# Mutating a nanobody against a putative plasmid stabilization protein

The target, a putative plasmid stabilization protein from Pseudomonadaceae: MPQYRISNAARVDIVDILRLSQTQFGDQARQRYQALILAALQALADTPYRIGSHERGEVAPGLRSYHLSYSRQQAKHPHGTVKSPRHVVFYRVANDEVIEVVRLLHDAMDVQLHLADD

The starting binder, a 125-residue nanobody: QVQLVESGGGSVQAGGSLRLSCAASGNTESIFLMGWFRQGPGKEREGVASILIELGFPYYTDSVKGRFTISQDNAKNTIYLQMNSLKPEDTAMYFCAGNDGLEVSVSRPDIYDYWGRGTQVTVSS

The predicted pose of the binder on its target:
């Protein structure tokens, strides 16, 4: 069974992403994006160094990134899949091999500015 | 302090359905994860289902996937467990649990800080 830790900042990021998706594209789009995020977090919890994961030590020590696009196929939903995911999971692998989710940021964002906020 | 009160338990024949409710009261703004555990006669307490509050991310143990559904009503600070296709093996005391930490697990009772008194579910053949 997957286990992981998720920061308050990452939780707020997810709430904002899903709220925006619902406001702009409706309930079905929100549900598809929610399924994608959940699939990605479960995949990283199971296999922290999976394909699509990259070291991002240049941003912060021990940081890794994982673009949501790598979980599109595992995120099947009755209403379809997310065609062009735009967000990246930033996380660390703790000493007990449990991932700690730090942020979910849009792939166009300047990670130095947003990750320096704690 | 958070208090958790379960309801909806009872007796049902195999193949039947029950819906459990767990209402949270007190300082509920900090609740991060809520879920259900169960303990059958002579057995260890085991996880059933958990949900990340607000985000609505559900987690299930393999023994209940496809039969049980966890859900939330944030306006009422309540989670539900819809139990379908019940089997005699599902007979147990069902406990609501929650934590206000940052850890997510459906199976580890040690991460849960709050516990209800439990509600009995009995499934007869």
């Amino acid at each position: 069974m997957p286990q992981y830790r998720i920061s308050n900042a990452a939780r707020v990021d997810i709430v904002d992403i899903l709220r925006l998706s619902q406001t702009q594209f409706g309930d079905q789009a929100r549900q598809r994006y929610q399924a994608l995020i959940l699939a990605a977090l479960q995949a990283l919890a199971d296999t922290p160094y999976r394909i699509g994961s990259h070291e991002r030590g240049e941003v912060a020590p021990g940081l890794r990134s994982y673009h949501l696009s790598y979980s599109r196929q595992q995120a099947k939903h009755p209403h379809g899949t997310v065609k062009s995911p735009r967000h990246v999971v930033f996380y660390r692998v703790a000493n007990d091999e449990v991932i700690e989710v730090v942020r979910l940021l849009h792939d166009a964002m300047d990670v130095q500015l947003h990750l320096a906020d704690d | 302090q958070v208090q958790l009160v379960e309801s909806g338990g009872g007796s049902v024949q195999a193949g039947g359905s029950l819906r459990l409710s767990c209402a949270a009261s007190g300082n509920t703004e900090s609740i991060f994860l809520m879920g259900w555990f169960r303990q059958g006669p002579g057995k260890e307490r085991e996880g059933v289902a958990s949900i990340l509050i607000e985000l609505g991310f559900p987690y299930y143990t393999d023994s209940v996937k496809g039969r049980f559904t966890i859900s939330q009503d944030n306006a009422k600070n309540t989670i539900y467990l819809q139990m379908n296709s019940l089997k005699p093996e599902d007979t147990a005391m069902y406990f609501c649990a929650g934590n206000d930490g940052l850890e997510v697990s459906v199976s580890r009772p040690d991460i849960y800080d709050y516990w209800g008194r439990g509600t009995q579910v009995t499934v007869s053949s």

The site combines the target's N-terminal stretch, Met1 to Ser7, with helical residues including Arg11, Ile14, Val15, Gln34, Ile37 and Leu38. Of the nanobody's binding loops, CDR3 runs along that stretch, CDR2 lies mainly against the helices, and CDR1 supplies Phe32. Numbering is sequential along each chain, not by an antibody scheme.

All structures here are computed, so every effect on binding is a prediction rather than a measurement. Each mutant is built from and compared with the incumbent, the best design so far.

## Phe57→Gln/Leu102→Met

Phe57 rests against target Gln34, Ile37 and Leu38, while Leu102 shares a backbone hydrogen bond with target Ile6. Does this mutant improve predicted binding?

No, it is a large regression, and the starting design stays. With no reliable pose, there are no new contacts to read. Polar glutamine may be a poor cover for the greasy patch under Phe57.

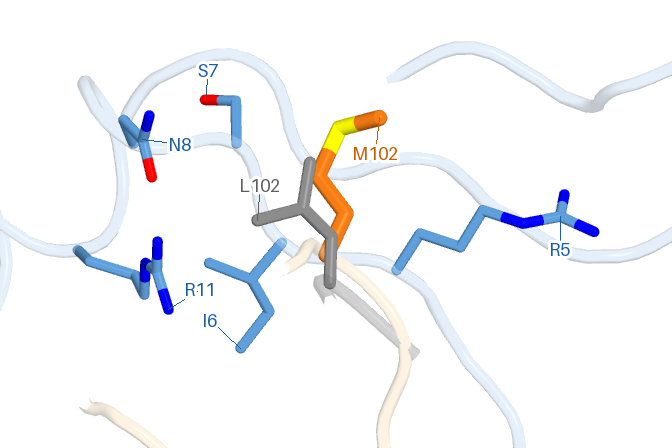
Leu102→Met near target Arg5, Ile6 and Asn8, with the old side chain gray, the new one orange and target residues blue. Throughout, dashed lines are the polar contacts of just the one model drawn; the description keeps to bonds found in a majority of the models.

## Phe57→Ser/Tyr59→Asp

Both original rings touch target Leu38, and Tyr59 also contacts and hydrogen-bonds to target Tyr4. Does replacing them do anything to binding?

Yes, it is predicted to weaken it greatly, and the binder cannot be placed with confidence. Small polar side chains probably cannot bury the surface that two aromatic rings cover.

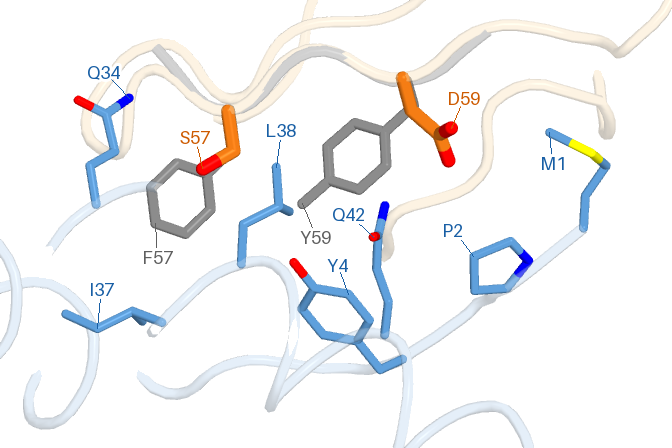
Phe57→Ser/Tyr59→Asp laid onto the incumbent's pose, near target Tyr4, Ile37 and Leu38.

## Leu55→Gln/Val106→Ile

Leu55 nestles among target Arg11, Ile14 and Val15, its backbone hydrogen-bonding to target Gln34. Val106 touches target Met1. Should this mutant bind more or less avidly than the incumbent?

Far less avidly, by prediction, and its pose is uncertain. Valine to isoleucine is conservative, so the likelier cause is the polar amide placed beside hydrophobic helix residues.

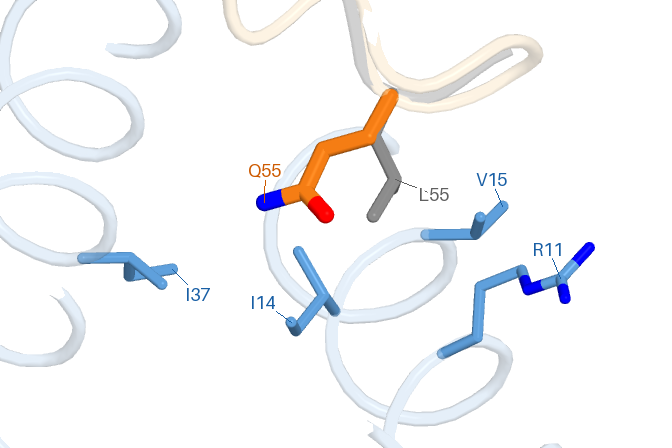
Leu55→Gln laid onto the incumbent's pose, near target Arg11, Ile14 and Val15.

## Glu54→Asp/Phe57→Glu

Glu54 lies against target Val15, and Phe57 against target Gln34, Ile37 and Leu38. Would you regret ordering this mutant?

Probably, as computed binding is much worse and no dependable pose emerges. Burying a carboxylate against isoleucine and leucine is costly, which may be the trouble at position 57, though the shorter acid at 54 could contribute.

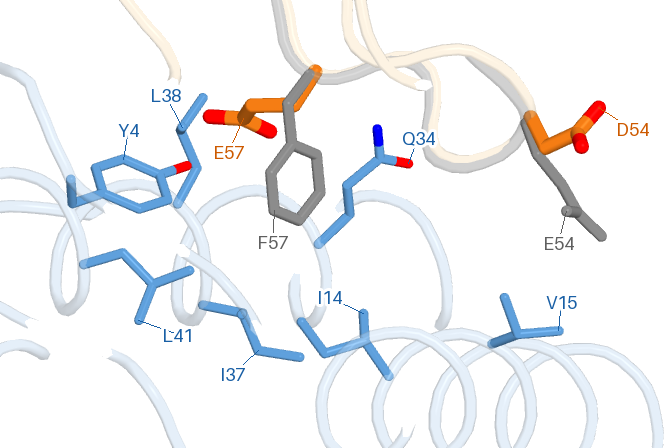
Glu54→Asp/Phe57→Glu laid onto the incumbent's pose, near target Val15, Ile37 and Leu38.

## Gly101→Asn/Glu103→Tyr

In CDR3, Gly101 has no lasting target contact, while Glu103 lies along target Arg5 and forms a salt bridge with it. Is this mutant an improvement?

Yes, predicted binding improves, and it becomes the incumbent. Tyr103 lies against target Arg5 without the salt bridge, Asn101 grazes the same arginine, and Leu102 now touches it too. Val104 gains contact with target Ile6 and Arg108 with target Gln3, while Val106 leaves target Met1. Snugger packing along the stretch may outweigh an exposed charge pair, but neither mutation can be credited alone.

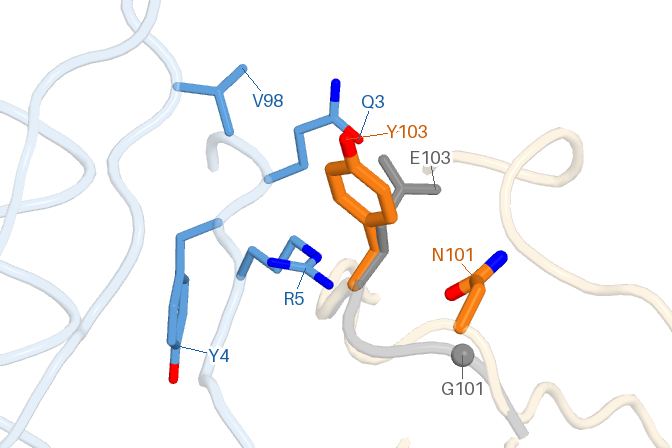
Gly101→Asn/Glu103→Tyr with target Gln3, Tyr4, Arg5 and Val98.

## Phe32→Ala/Glu54→Phe

Phe32 sits against target Ile6 and Arg11, and Glu54 against target Val15. Do these mutations affect binding at all?

Yes, they weaken it sharply in the model. Ala32 makes no steady contact. Phe54 reaches target Arg11 and Val15, but Leu55 loses its hold on that valine. The new ring apparently cannot make up for the one removed from CDR1.

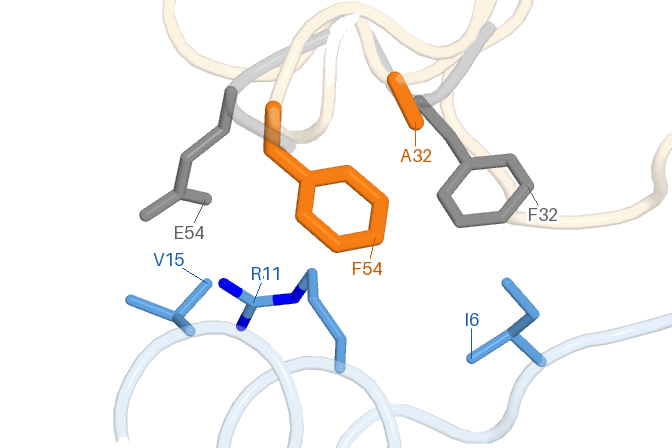
Phe32→Ala/Glu54→Phe with target Ile6, Arg11 and Val15.

## Phe57→Met/Ser105→Asn

Phe57 covers target Gln34, Ile37 and Leu38, and Ser105 touches target Gln3. Does the mutant bind more or less avidly in the model?

Less avidly, the prediction says. Met57 keeps the same partners and Asn105 adds a hydrogen bond to target Gln3, although Tyr59 loses target Met1. These contacts explain little; flexible methionine may simply fit the patch less well than a flat ring.

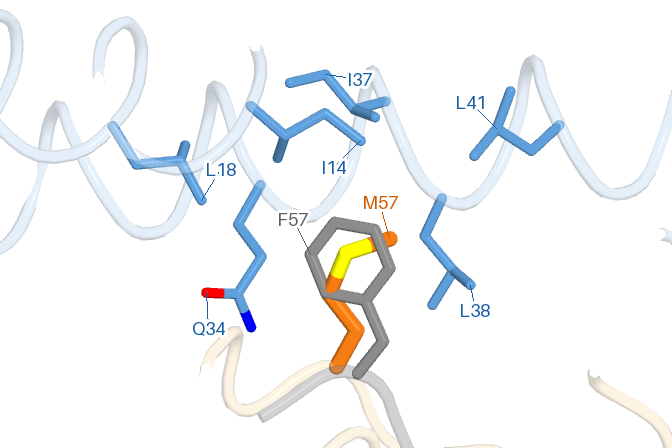
Phe57→Met with target Gln34, Ile37 and Leu38.

## Leu52→Ile/Arg108→Lys

Leu52 only grazes target Ile6, and Arg108 rests against target Gln3. Is this an order you would regret?

No, it improves predicted binding, and both mutations are carried forward. Ile52 brushes target Tyr4 as well as Ile6, and Lys108 stays against target Gln3. Such small contact changes leave the gain unexplained.

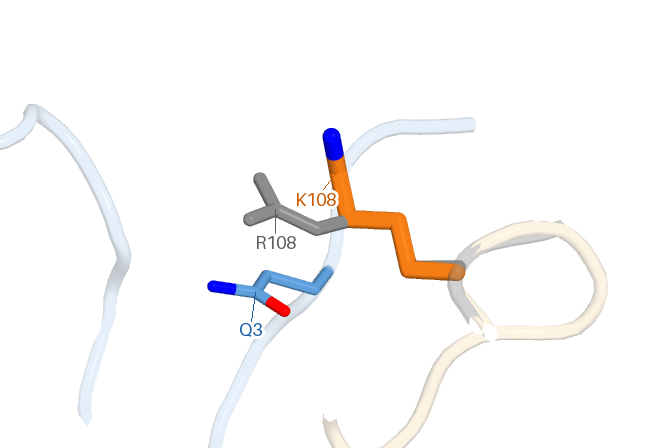
Arg108→Lys beside target Gln3.

## Asn101→Ser/Leu102→Tyr

Asn101 brushes target Arg5. Leu102 contacts target Arg5, Ser7 and Asn8, and its backbone pairs with that of target Ile6. Does this mutant improve on the incumbent?

No, modeled binding regresses. Ser101 still brushes the arginine. Tyr102 keeps the backbone bond and adds a hydrogen bond to target Asn8, but gives up target Arg5 and Ser7. The added bond may not repay the lost packing.

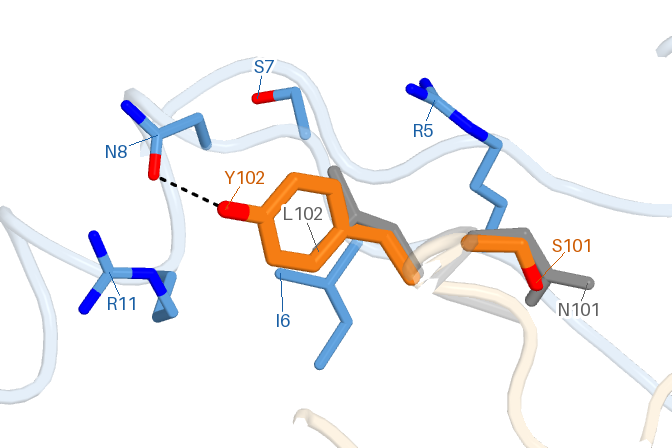
Asn101→Ser/Leu102→Tyr with target Arg5, Ile6, Ser7 and Asn8.

## Ile52→Val/Ser105→Pro

Ile52 lightly touches target Tyr4 and Ile6, and Ser105 meets target Gln3. Does this pair make any difference to binding?

Yes, it is expected to weaken it. Pro105 contacts target Met1 and Gln3, but Val52 falls out of contact. Glu54 loses a salt bridge to target Arg11, Tyr59 leaves target Gln42, and Val104 leaves target Ile6. Such scattered losses suggest that the shorter side chain or stiffer backbone subtly shifts the loops.

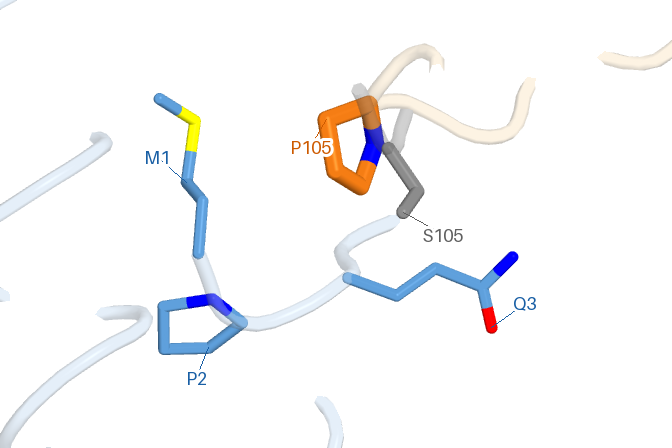
Ser105→Pro with target Met1, Pro2 and Gln3.

## Leu55→Glu/Val104→Glu

Leu55 sits among target Arg11, Ile14 and Val15. Val104 contacts target Tyr4 and Ile6 and pairs with the tyrosine's backbone. Would you expect more or less avid binding?

Much less avid, by prediction, with no trustworthy pose. Both acids would face largely nonpolar surroundings, a cost that nearby target Arg11 seems unable to offset.

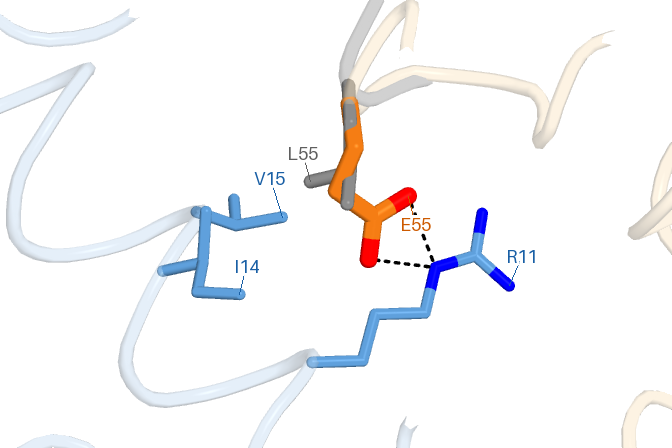
Leu55→Glu with target Arg11, Ile14 and Val15.

## Leu55→Tyr/Phe57→Tyr

Leu55 covers target Arg11, Ile14 and Val15, and Phe57 covers target Gln34, Ile37 and Leu38. Would you regret ordering tyrosine at both?

Probably, since predicted binding gets worse. Tyr55 keeps its backbone bond and spreads over target Ile14, Leu18, Gln34 and Leu38, while Tyr57 retains only the last of these. Gly56 loses its backbone hydrogen bond to target Gln34. The added bulk may unseat CDR2.

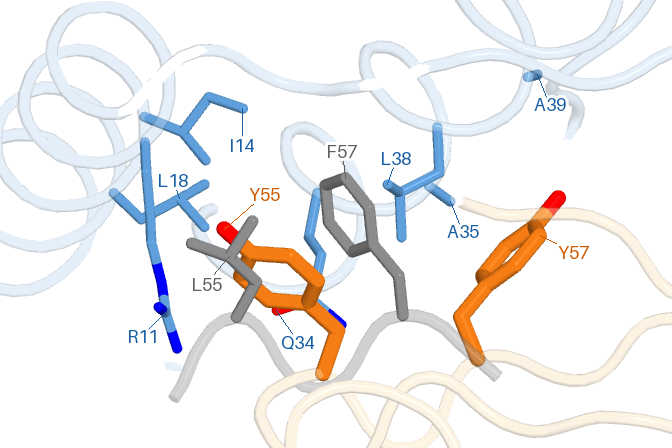
Leu55→Tyr/Phe57→Tyr with target Ile14, Leu18, Gln34 and Leu38.

## Tyr103→Gln/Val104→Gln

Tyr103 lies on target Arg5, and Val104 on target Tyr4 and Ile6. Do two glutamines represent an improvement?

No, they bring a large predicted regression. Gln103 still meets the arginine, but Gln104 only skims target Tyr4 and loses the backbone bond. Tyr59 also loses its hydrogen bond to that tyrosine. Valine may hold together a nonpolar cluster on which both loops depend.

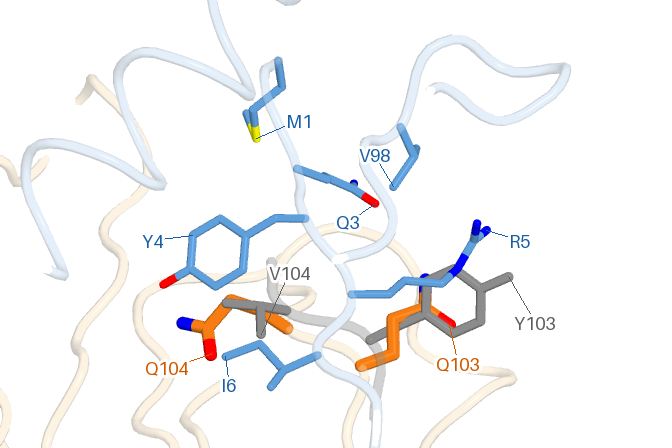
Tyr103→Gln/Val104→Gln with target Tyr4, Arg5 and Ile6.

## Leu102→Ile/Tyr103→Trp

Leu102 contacts target Arg5, Ser7 and Asn8, and Tyr103 shares the arginine. Do these swaps do anything to binding?

Yes, they greatly weaken it in the model. Trp103 reaches target Gln3, Tyr4, Arg5 and Val98, while Ile102 keeps its backbone bond but loses target Ser7 and Asn8. Isoleucine's branch near the backbone or tryptophan's bulk may fit poorly, though the contacts do not explain so large a drop.

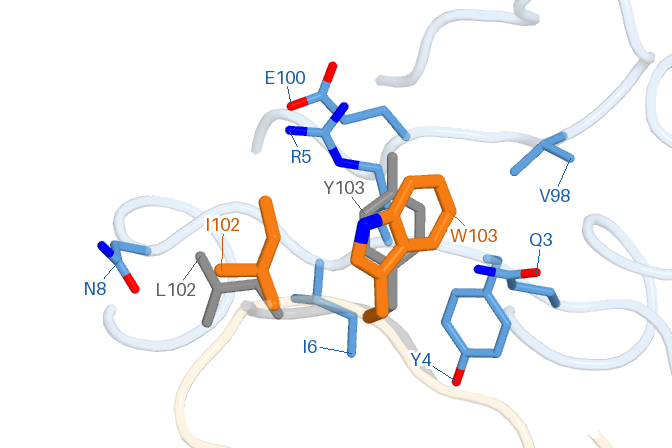
Leu102→Ile/Tyr103→Trp with target Gln3, Tyr4, Arg5 and Val98.

## Val104→Ser/Ile111→Asp

Val104 rests on target Tyr4 and Ile6, while Ile111 just reaches target Gln3. Is the mutant predicted to bind more or less avidly?

Far less avidly. Ser104 only grazes target Tyr4, without the backbone bond, and Asp111 has no stable contact. Tyr59 leaves target Leu38 and Gln42. The resemblance to the Gln104 mutant suggests that polar side chains are ill-suited to position 104.

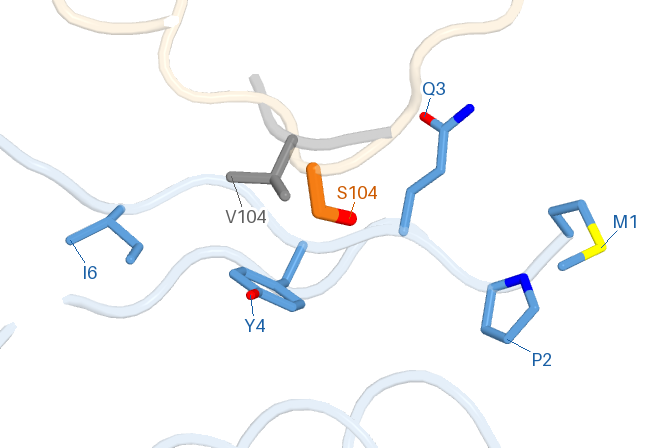
Val104→Ser with target Gln3, Tyr4 and Ile6.

## Leu102→Ile/Tyr103→Gln

Both original residues touch target Arg5, and Leu102 also reaches target Ser7 and Asn8. Would ordering this combination be cause for regret?

Probably, because computed binding falls steeply. Ile102 contacts target Arg5 and Ile6, Gln103 moves to target Gln3, and Val104 loses target Ile6. Each mutation has already appeared in a much poorer mutant, but never alone, so either could be responsible.

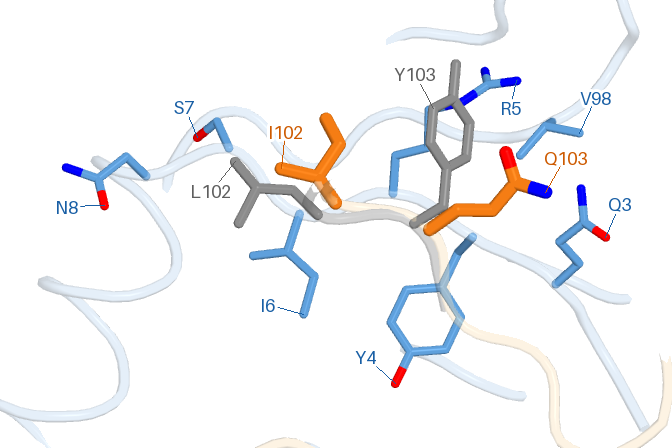
Leu102→Ile/Tyr103→Gln with target Gln3, Arg5 and Ile6.

## Val104→Leu/Ser105→Asn

Val104 fits against target Tyr4 and Ile6, and Ser105 against target Gln3. Does this mutant improve binding?

No, it is a large predicted regression, and the binder adopts a different pose. Leu104 lands on target Ala35 and Leu38, and Asn105 has no consistent partner. Asn105 did less harm in its earlier pairing, which hints that leucine, although hydrophobic, is too large or differently shaped for valine's place.

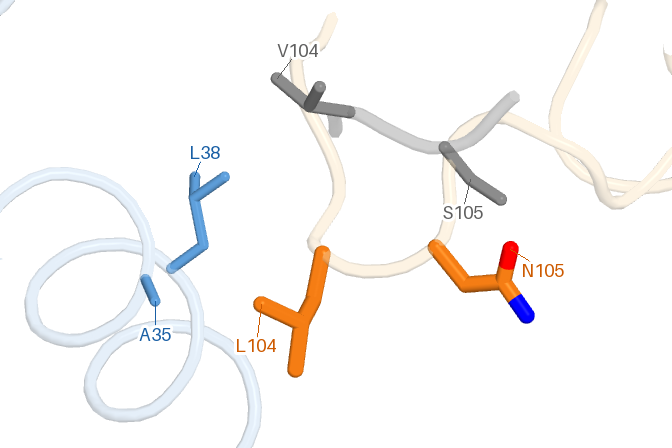
Val104→Leu/Ser105→Asn near target Ala35 and Leu38, with the old binder laid onto the new pose.

## Ile53→Pro/Pro58→Lys

In CDR2, Ile53 has no persistent target contact, and Pro58 only brushes target Leu38. Does changing them do anything to binding?

Yes, it is predicted to strengthen it, and this mutant becomes the incumbent. Pro53 stays off the target and Lys58 still just brushes the leucine, but neighboring Glu54 now rests against target Arg11. Relocating the proline may favor the loop's bound shape, though the contacts cannot establish this.

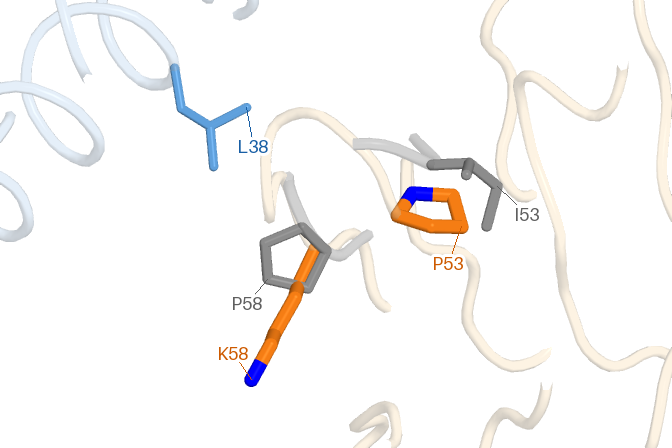
Ile53→Pro/Pro58→Lys with target Leu38.

## The final design and what the target wants

The best design overall: QVQLVESGGGSVQAGGSLRLSCAASGNTESIFLMGWFRQGPGKEREGVASIIPELGFKYYTDSVKGRFTISQDNAKNTIYLQMNSLKPEDTAMYFCAGNDNLYVSVSKPDIYDYWGRGTQVTVSS

It carries Leu52→Ile/Ile53→Pro/Pro58→Lys/Gly101→Asn/Glu103→Tyr/Arg108→Lys and is predicted to bind far better than the start, with a confidently modeled interface.

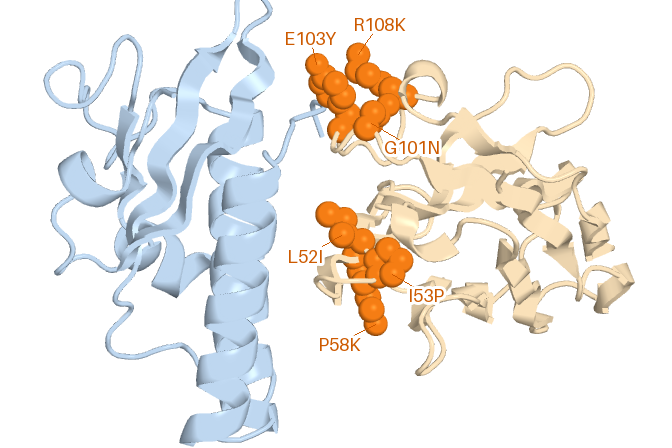
The final complex, with the target pale blue, the binder pale orange and side chains that differ from the start as orange spheres.

Because mutations come in pairs, preferences at single positions are inferences. Against the helices, the predictions favor leucine at binder position 55 over target Ile14, phenylalanine at 57 over target Ile37 and Leu38, and tyrosine at 59 hydrogen-bonded to target Tyr4. The backbones of Leu55 and Gly56 engage target Gln34. The Phe32 ring covers target Ile6 and Arg11, and Glu54 forms a salt bridge with that arginine.

Along the N-terminal stretch, they favor Leu102 and Val104 pairing with the backbones of target Ile6 and Tyr4, with Tyr103 between them on target Arg5. At the edge, small Ser105 and basic Lys108 meet target Gln3.

The predictions disfavor polar or charged residues at binder positions 55, 57 and 104, the loss of the rings at 32 and 59, and even similar replacements at 57, 102 and 104. They favor keeping that core intact and varying the residues beside it.